# Side chain by side chain: a minibinder for the type 1 fimbrial usher

The target comes from the usher of Enterobacteriaceae, the outer membrane protein that exports and assembles type 1 fimbriae.

Target sequence: MALNTNTLANNVDLDDAVVSIVPTHGAIARAEFKASVGMKLLMTLTHNGKPVPFGAIAAAVDSQNSSIVADNGQVYLSGMPMAGKVRAKWGDGPDASCEADYRLPPESQNQALSQLSAACR

The site lies mostly on β-strands. It offers the nonpolar or aromatic side chains of L42, I68, A70 and Y76 alongside the charged K40 and D71, while loops add F54 and L113. The binder has 68 residues and meets this surface with two helices.

Starting binder: SPNDEAAALEREQIRILKAFLEFLKRGLARHMRENAGREGDPDVKRIVRAVRKAIRQMKRLLEEDARQ

Backbone model:
């Protein structure tokens, strides 16, 4: 049975390759395990006291996760660390982008979804 | 019981994600109204495409949770 993620990591192989029942070796499969355990976040981003505009692209700084900002500045991001930085962009120039730092409380690890607000500066 | 508690948390997560899906739909509808007559604009089209993709992904995620 494959833990099927098409992760990019080329030093790993989980393509059609799979957990320990496939000859790609269990140790490698565990290393390629795309249970990239990460938090699921529903963030509300504000910039200058107002919601980040609908249609902005929000991206995690240290990963390739990105998503589009919905109404009221909300964005859903998965595979996120317990603390990090999110960058949002909705146009050209410094006034159409911002960054938000966030840190989840430890109890968030027991939750399937974390909701938070973050000031995006 | 632990099973009842886990089921309740899952239902709450589903409720929250459904609300987010509605925000995506409402934002798309407003975007279309505000840009009526400019549907051919590349930036307008890009947002429509990205939001529709996000809606599809959310629906798929919600469907997988329901099929547990």
């Amino acid at each position: 049975m494959a833990l099927n993620t098409n992760t990019l990591a080329n030093n790993v192989d989980l393509d059609d390759a799979v957990v320990s029942i496939v000859p790609t070796h269990g140790a490698i499969a565990r290393a390629e395990f795309k249970a990239s355990v990460g938090m699921k976040l529903l963030m509300t981003l504000t910039h200058n006291g107002k919601p980040v505009p609908f249609g902005a692209i929000a991206a995690a700084v240290d990963s390739q996760n990105s998503s589009i900002v919905a109404d009221n500045g909300q964005v859903y991001l998965s595979g996120m660390p317990m603390a990090g930085k999110v960058r949002a962009k909705w146009g050209d120039g410094p006034d159409a982008s911002c960054e938000a730092d966030y840190r989840l409380p430890p109890e968030s690890q027991n939750q399937a979804l974390s909701q938070l607000s973050a000031a995006c500066r | 019981s632990p099973n009842d508690e886990a089921a309740a948390l899952e239902r709450e997560q589903i409720r929250i994600l459904k609300a987010f899906l509605e925000f995506l739909k409402r934002g798309l509808a407003r975007h279309m109204r505000e840009n009526a007559g400019r549907e051919g604009d590349p930036d307008v089209k890009r947002i429509v495409r990205a939001v529709r993709k996000a809606i599809r992904q959310m629906k798929r995620l919600l469907e997988e949770d329901a099929r547990q």

All structures and binding outcomes here come from computation, not from measurement. Each round tests a variant against the reference, the best design so far.

## Round 1: L17I and L24M

In the binder's first helix, L17 rests against target Y76 and L113, and L24 against target A70. With isoleucine and methionine in their places, the variant is predicted to bind worse.

The binder shifts: I17 trades target L113 for I21, and M24 only grazes target F54 and A70. Side-chain shape seems to matter beyond hydrophobicity, though either replacement could be responsible.

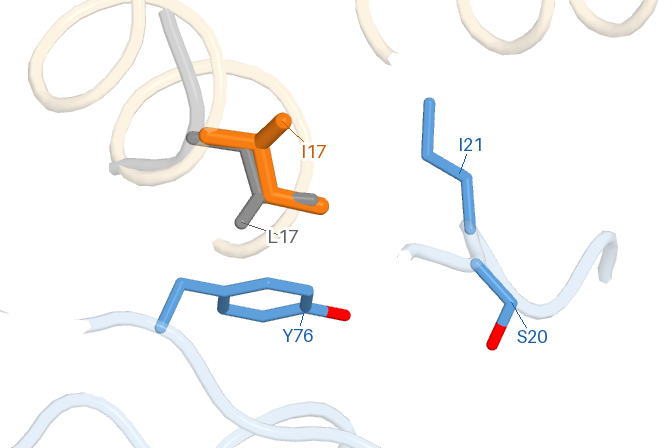
L17I near target S20, I21 and Y76, with the old side chain in gray, the new one in orange and target residues in blue. In every panel, a dashed line is a polar contact in that particular model; the text follows the consensus of the predictions, so the two can differ.

## Round 2: R26N and I47H

Binder R26 skims target D71, while I47, in the second helix, lies against target F54 and G55. Replacing both lowers predicted affinity.

The binder moves, and although N26 still skims D71, H47 retains only a faint touch on G55. The lost nonpolar packing is the likelier cause, but neither replacement is tested alone.

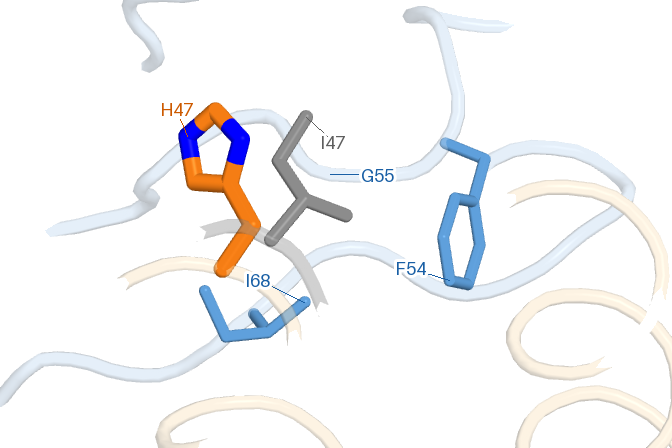
I47H beside target F54, G55 and I68.

## Round 3: G27A

Binder G27, in the first helix, sits just within reach of target F54 and D71. Alanine adds one methyl group, and predicted binding is greatly reduced.

No reliable bound arrangement emerges. Alanine usually suits a helix better than glycine does, so the problem may be crowding among this design's particular side chains.

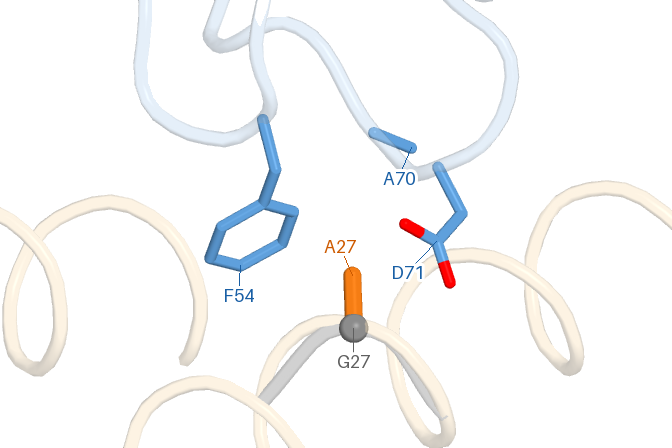
G27A laid onto the reference pose, with target F54, A70 and D71.

## Round 4: F20L

The ring of binder F20 nestles among target L42, A70, Q74, V75 and Y76. Leucine at this first-helix position underperforms in silico.

Of those partners, L20 keeps only Y76, and the binder shifts. A smaller, nonaromatic side chain probably cannot span the patch.

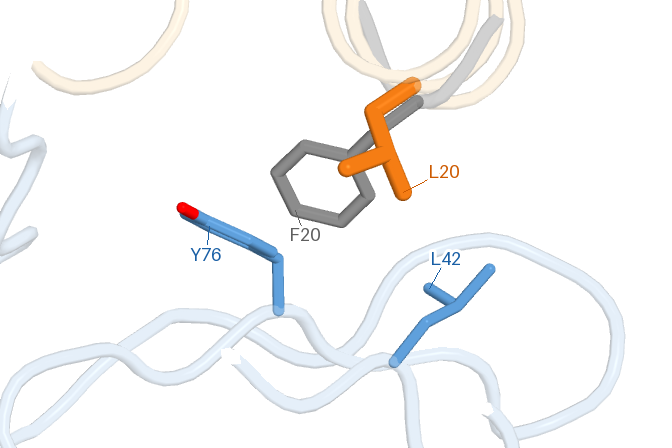
F20L with target L42 and Y76.

## Round 5: I47Y

Tyrosine replaces binder I47, the residue covering target F54 and G55. The change is predicted to destabilize the complex severely.

The variant cannot be placed on the target with confidence. Together with the histidine variant, this suggests that a ring with polar atoms fits here less well than a compact aliphatic group.

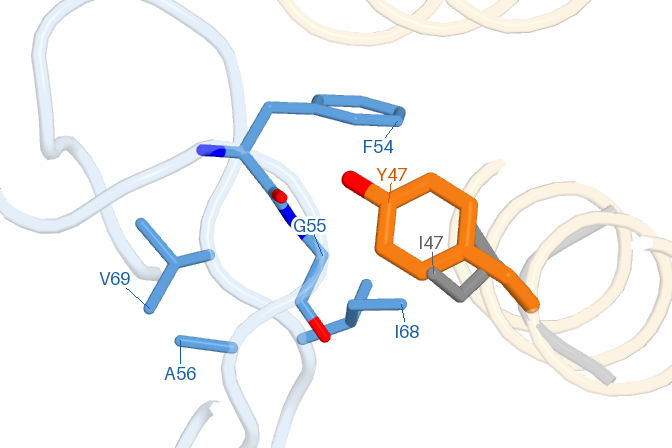
I47Y laid onto the reference pose, near target F54, G55 and I68.

## Round 6: R30E

Binder R30, in the first helix, forms a salt bridge with target D71. Glutamate reverses its charge, and predicted affinity is lower.

E30 now puts a negative charge close to D71, and the binder repositions. Swapping attraction for repulsion is the natural explanation.

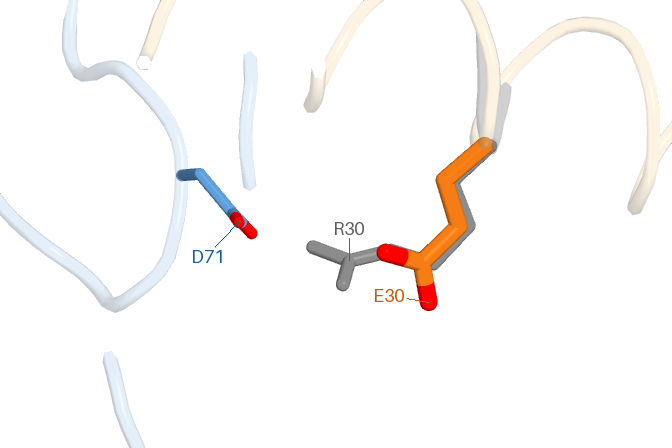
R30E next to target D71.

## Round 7: F23R and G27I

Binder F23 leans on target D71 and Q74, and one turn along, G27 lightly meets target F54 and D71. With arginine and isoleucine there, the design is predicted to bind far worse.

There is no trustworthy pose to inspect. Arginine could in principle pair with D71, but two bulky residues may overcrowd this spot. Their separate effects are unknown.

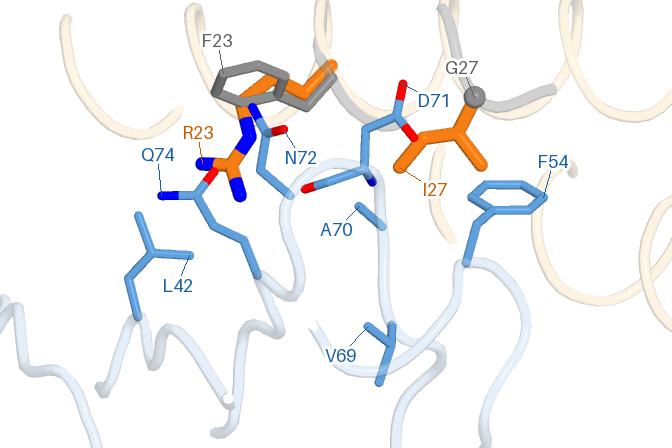
F23R and G27I laid onto the reference pose, near target F54, A70, D71 and Q74.

## Round 8: L24P

Proline takes the place of binder L24, which contacts target A70. The variant underperforms badly in silico.

No convincing complex results. Proline lacks the backbone NH needed for helical hydrogen bonding, so it probably distorts the helix that carries binder F20 and R30.

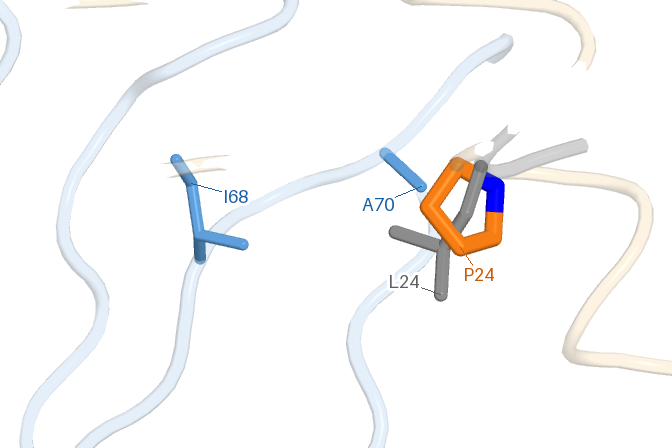
L24P with target I68 and A70.

## Round 9: A50S

In the second helix, binder A50 brushes target I68. Serine adds a hydroxyl and leaves predicted binding essentially unchanged.

S50 sits more snugly against I68, apparently without net benefit, perhaps because sheltering a polar group has a cost. The starting design is still the reference.

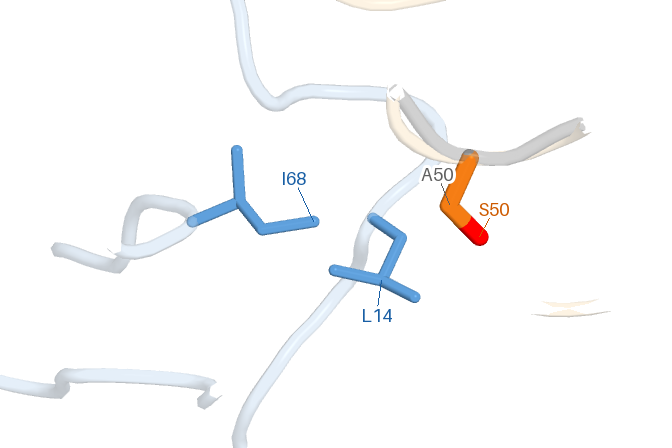
A50S with target L14 and I68.

## Round 10: V51A

Binder V51, also in the second helix, presses on target F54 and I68. Trimming it to alanine greatly improves predicted binding, and this variant becomes the reference.

A51 hardly reaches either residue, but its neighbor A50 now settles against target I68, while binder F23 loses target Q74. Valine may have been slightly too bulky for the helix to seat comfortably. A side chain can make contacts and still be in the way.

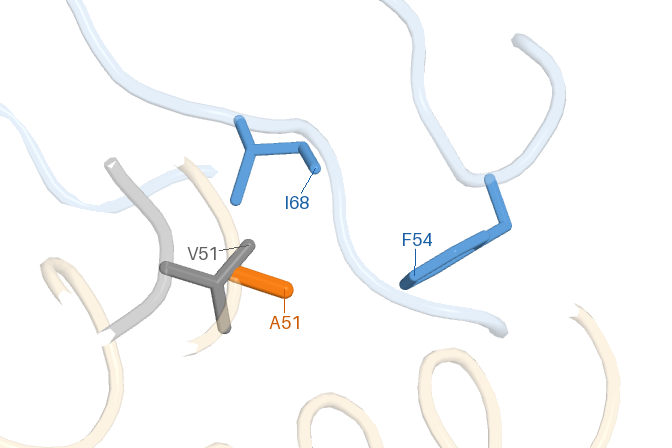
V51A facing target F54 and I68.

## Round 11: L17Q

In the new reference, binder L17 lies against target L113. With glutamine there, predicted affinity is much lower.

Q17 leaves L113 to contact and hydrogen-bond with target Y76, and the binder shifts. The new bond apparently does not repay the cost of putting a polar amide in a leucine's place.

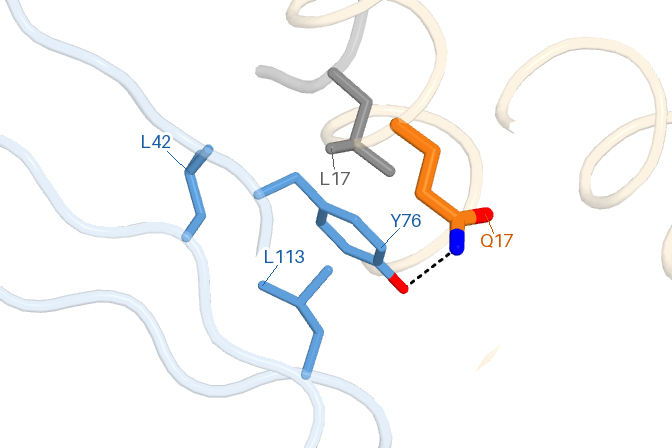
L17Q among target L42, Y76 and L113.

## Round 12: Q13Y

Binder Q13, early in the first helix, touches target L113 and hydrogen-bonds to its backbone. Replacement with tyrosine is predicted to destabilize the complex.

Y13 lies against target A112 and L113, but the hydrogen bond is gone. This loop seems better served by an amide partner than by extra aromatic surface.

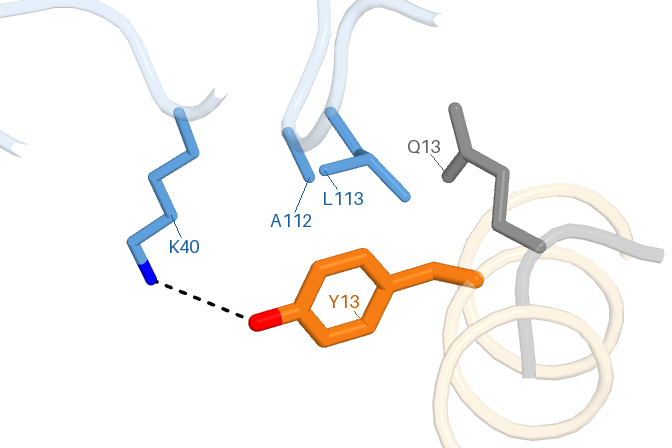
Q13Y with target K40, A112 and L113.

## Round 13: M58I and L61D

Late in the second helix, binder M58 and L61 both contact target Y76. The variant with isoleucine and aspartate outperforms the reference in silico, so both replacements are carried forward with V51A.

I58 stays on Y76. D61 nestles against target K40 and Y76 and hydrogen-bonds to Y76 and S78. Elsewhere, binder Q13 gains hydrogen bonds to target Q111 and the A112 backbone, and binder I16 takes over from L17 on target L113. A carboxylate plausibly suits two hydroxyls and a nearby lysine, but the gain cannot be assigned to either replacement alone.

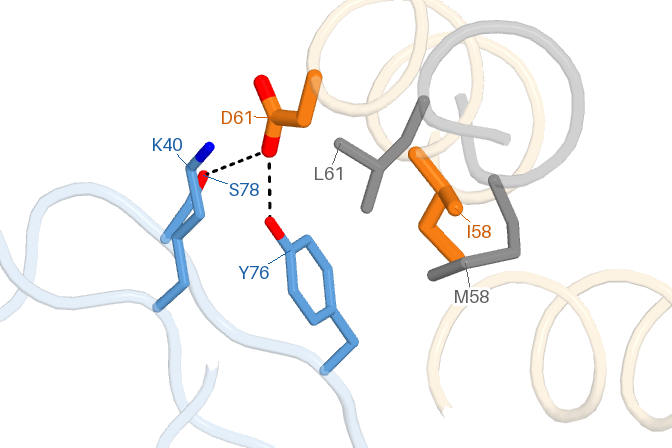
M58I and L61D with target K40, Y76 and S78.

## Round 14: F20Y and D65A

Binder F20 occupies the patch around target L42, A70 and Y76, and binder D65 forms a salt bridge with target K40. After both replacements, predicted affinity is about the same, and the reference stays.

Y20 keeps the ring's contacts and adds a hydrogen bond to the target Q74 backbone. The salt bridge disappears, as does the bond from binder D61 to target S78. Gains and losses may cancel, or each may be small.

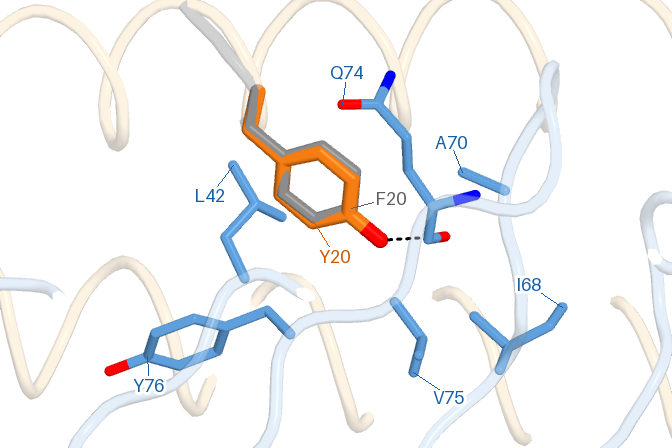
F20Y among target L42, A70, Q74, V75 and Y76.

## Round 15: F23S and G27A

Binder F23 now rests on target A70, D71 and N72, while G27 remains at the fringe of target F54 and D71. Serine and alanine make no appreciable difference to predicted binding, and neither is kept.

The binder shifts, S23 has no lasting target contact, and A27 meets F54. The alanine that was so costly in round 3 is tolerated here. A smaller residue 23 may give the binder room to adjust, though the replacements adopted since then could also explain it.

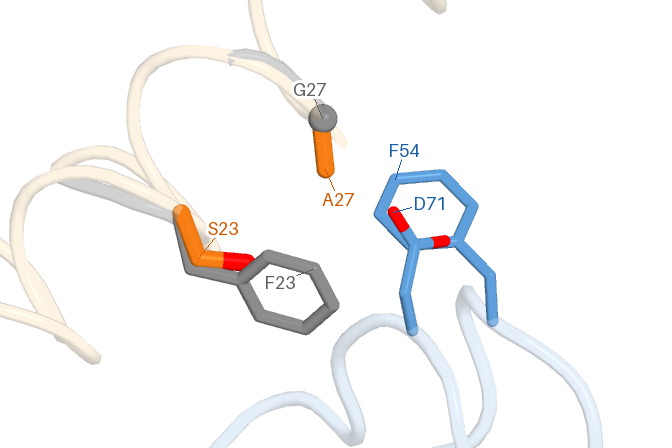
F23S and G27A with target F54 and D71.

## Round 16: L17R and F20Y

Binder L17 touches target Y76, next to the patch held by binder F20. Arginine and tyrosine at these positions sharply reduce predicted binding.

R17 hydrogen-bonds to target Y76 and the A112 backbone, and Y20 keeps its packing while bonding to the target backbone at I68 and Y76. However, binder Q13 loses its bonds to target Q111 and A112, and binder F23 leaves target A70. Since tyrosine was tolerated in round 14, suspicion falls on arginine, which echoes the glutamine result.

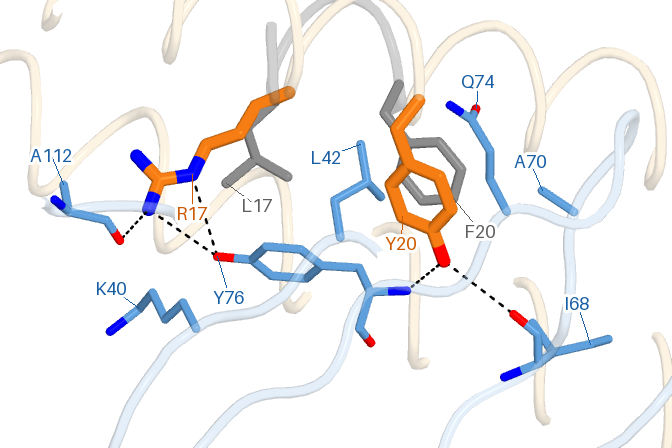
L17R and F20Y with target L42, I68, Y76 and A112.

## What this target wants from a binder

The top-ranked design is that of round 13, carrying V51A, M58I and L61D. It is predicted to bind far better than the start, with a confidently modelled interface.

Final binder: SPNDEAAALEREQIRILKAFLEFLKRGLARHMRENAGREGDPDVKRIVRAARKAIRQIKRDLEEDARQ

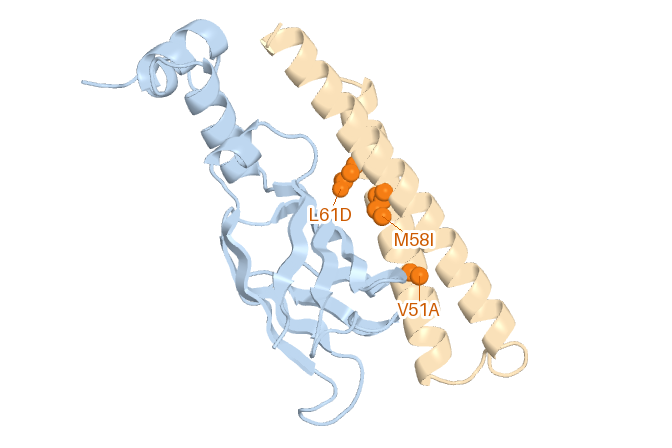
The final complex, with the target in pale blue, the binder in pale orange and the side chains from V51A, M58I and L61D as orange spheres.

On the binder's first helix, the predictions favor an aromatic ring at 20 over target L42, A70 and Y76, flanked by leucines at 17 and 24. Polar anchors lie on either side: glutamine at 13 for the target backbone around L113, and arginine at 30 for target D71.

On the second helix, they favor isoleucine at 47 against target F54 and G55, and small residues at 50 and especially 51, facing target I68. Isoleucine at 58 and aspartate at 61 are favored as a pair near target Y76, S78 and K40.

The predictions argue against a polar or charged residue at binder position 17, proline at 24, a negative charge at 30 and a polar ring at 47. Glycine is the safest choice at 27, where tolerance for even alanine depends on the rest of the design. Above all, they favor a good fit, since added contacts and hydrogen bonds do not by themselves raise predicted affinity.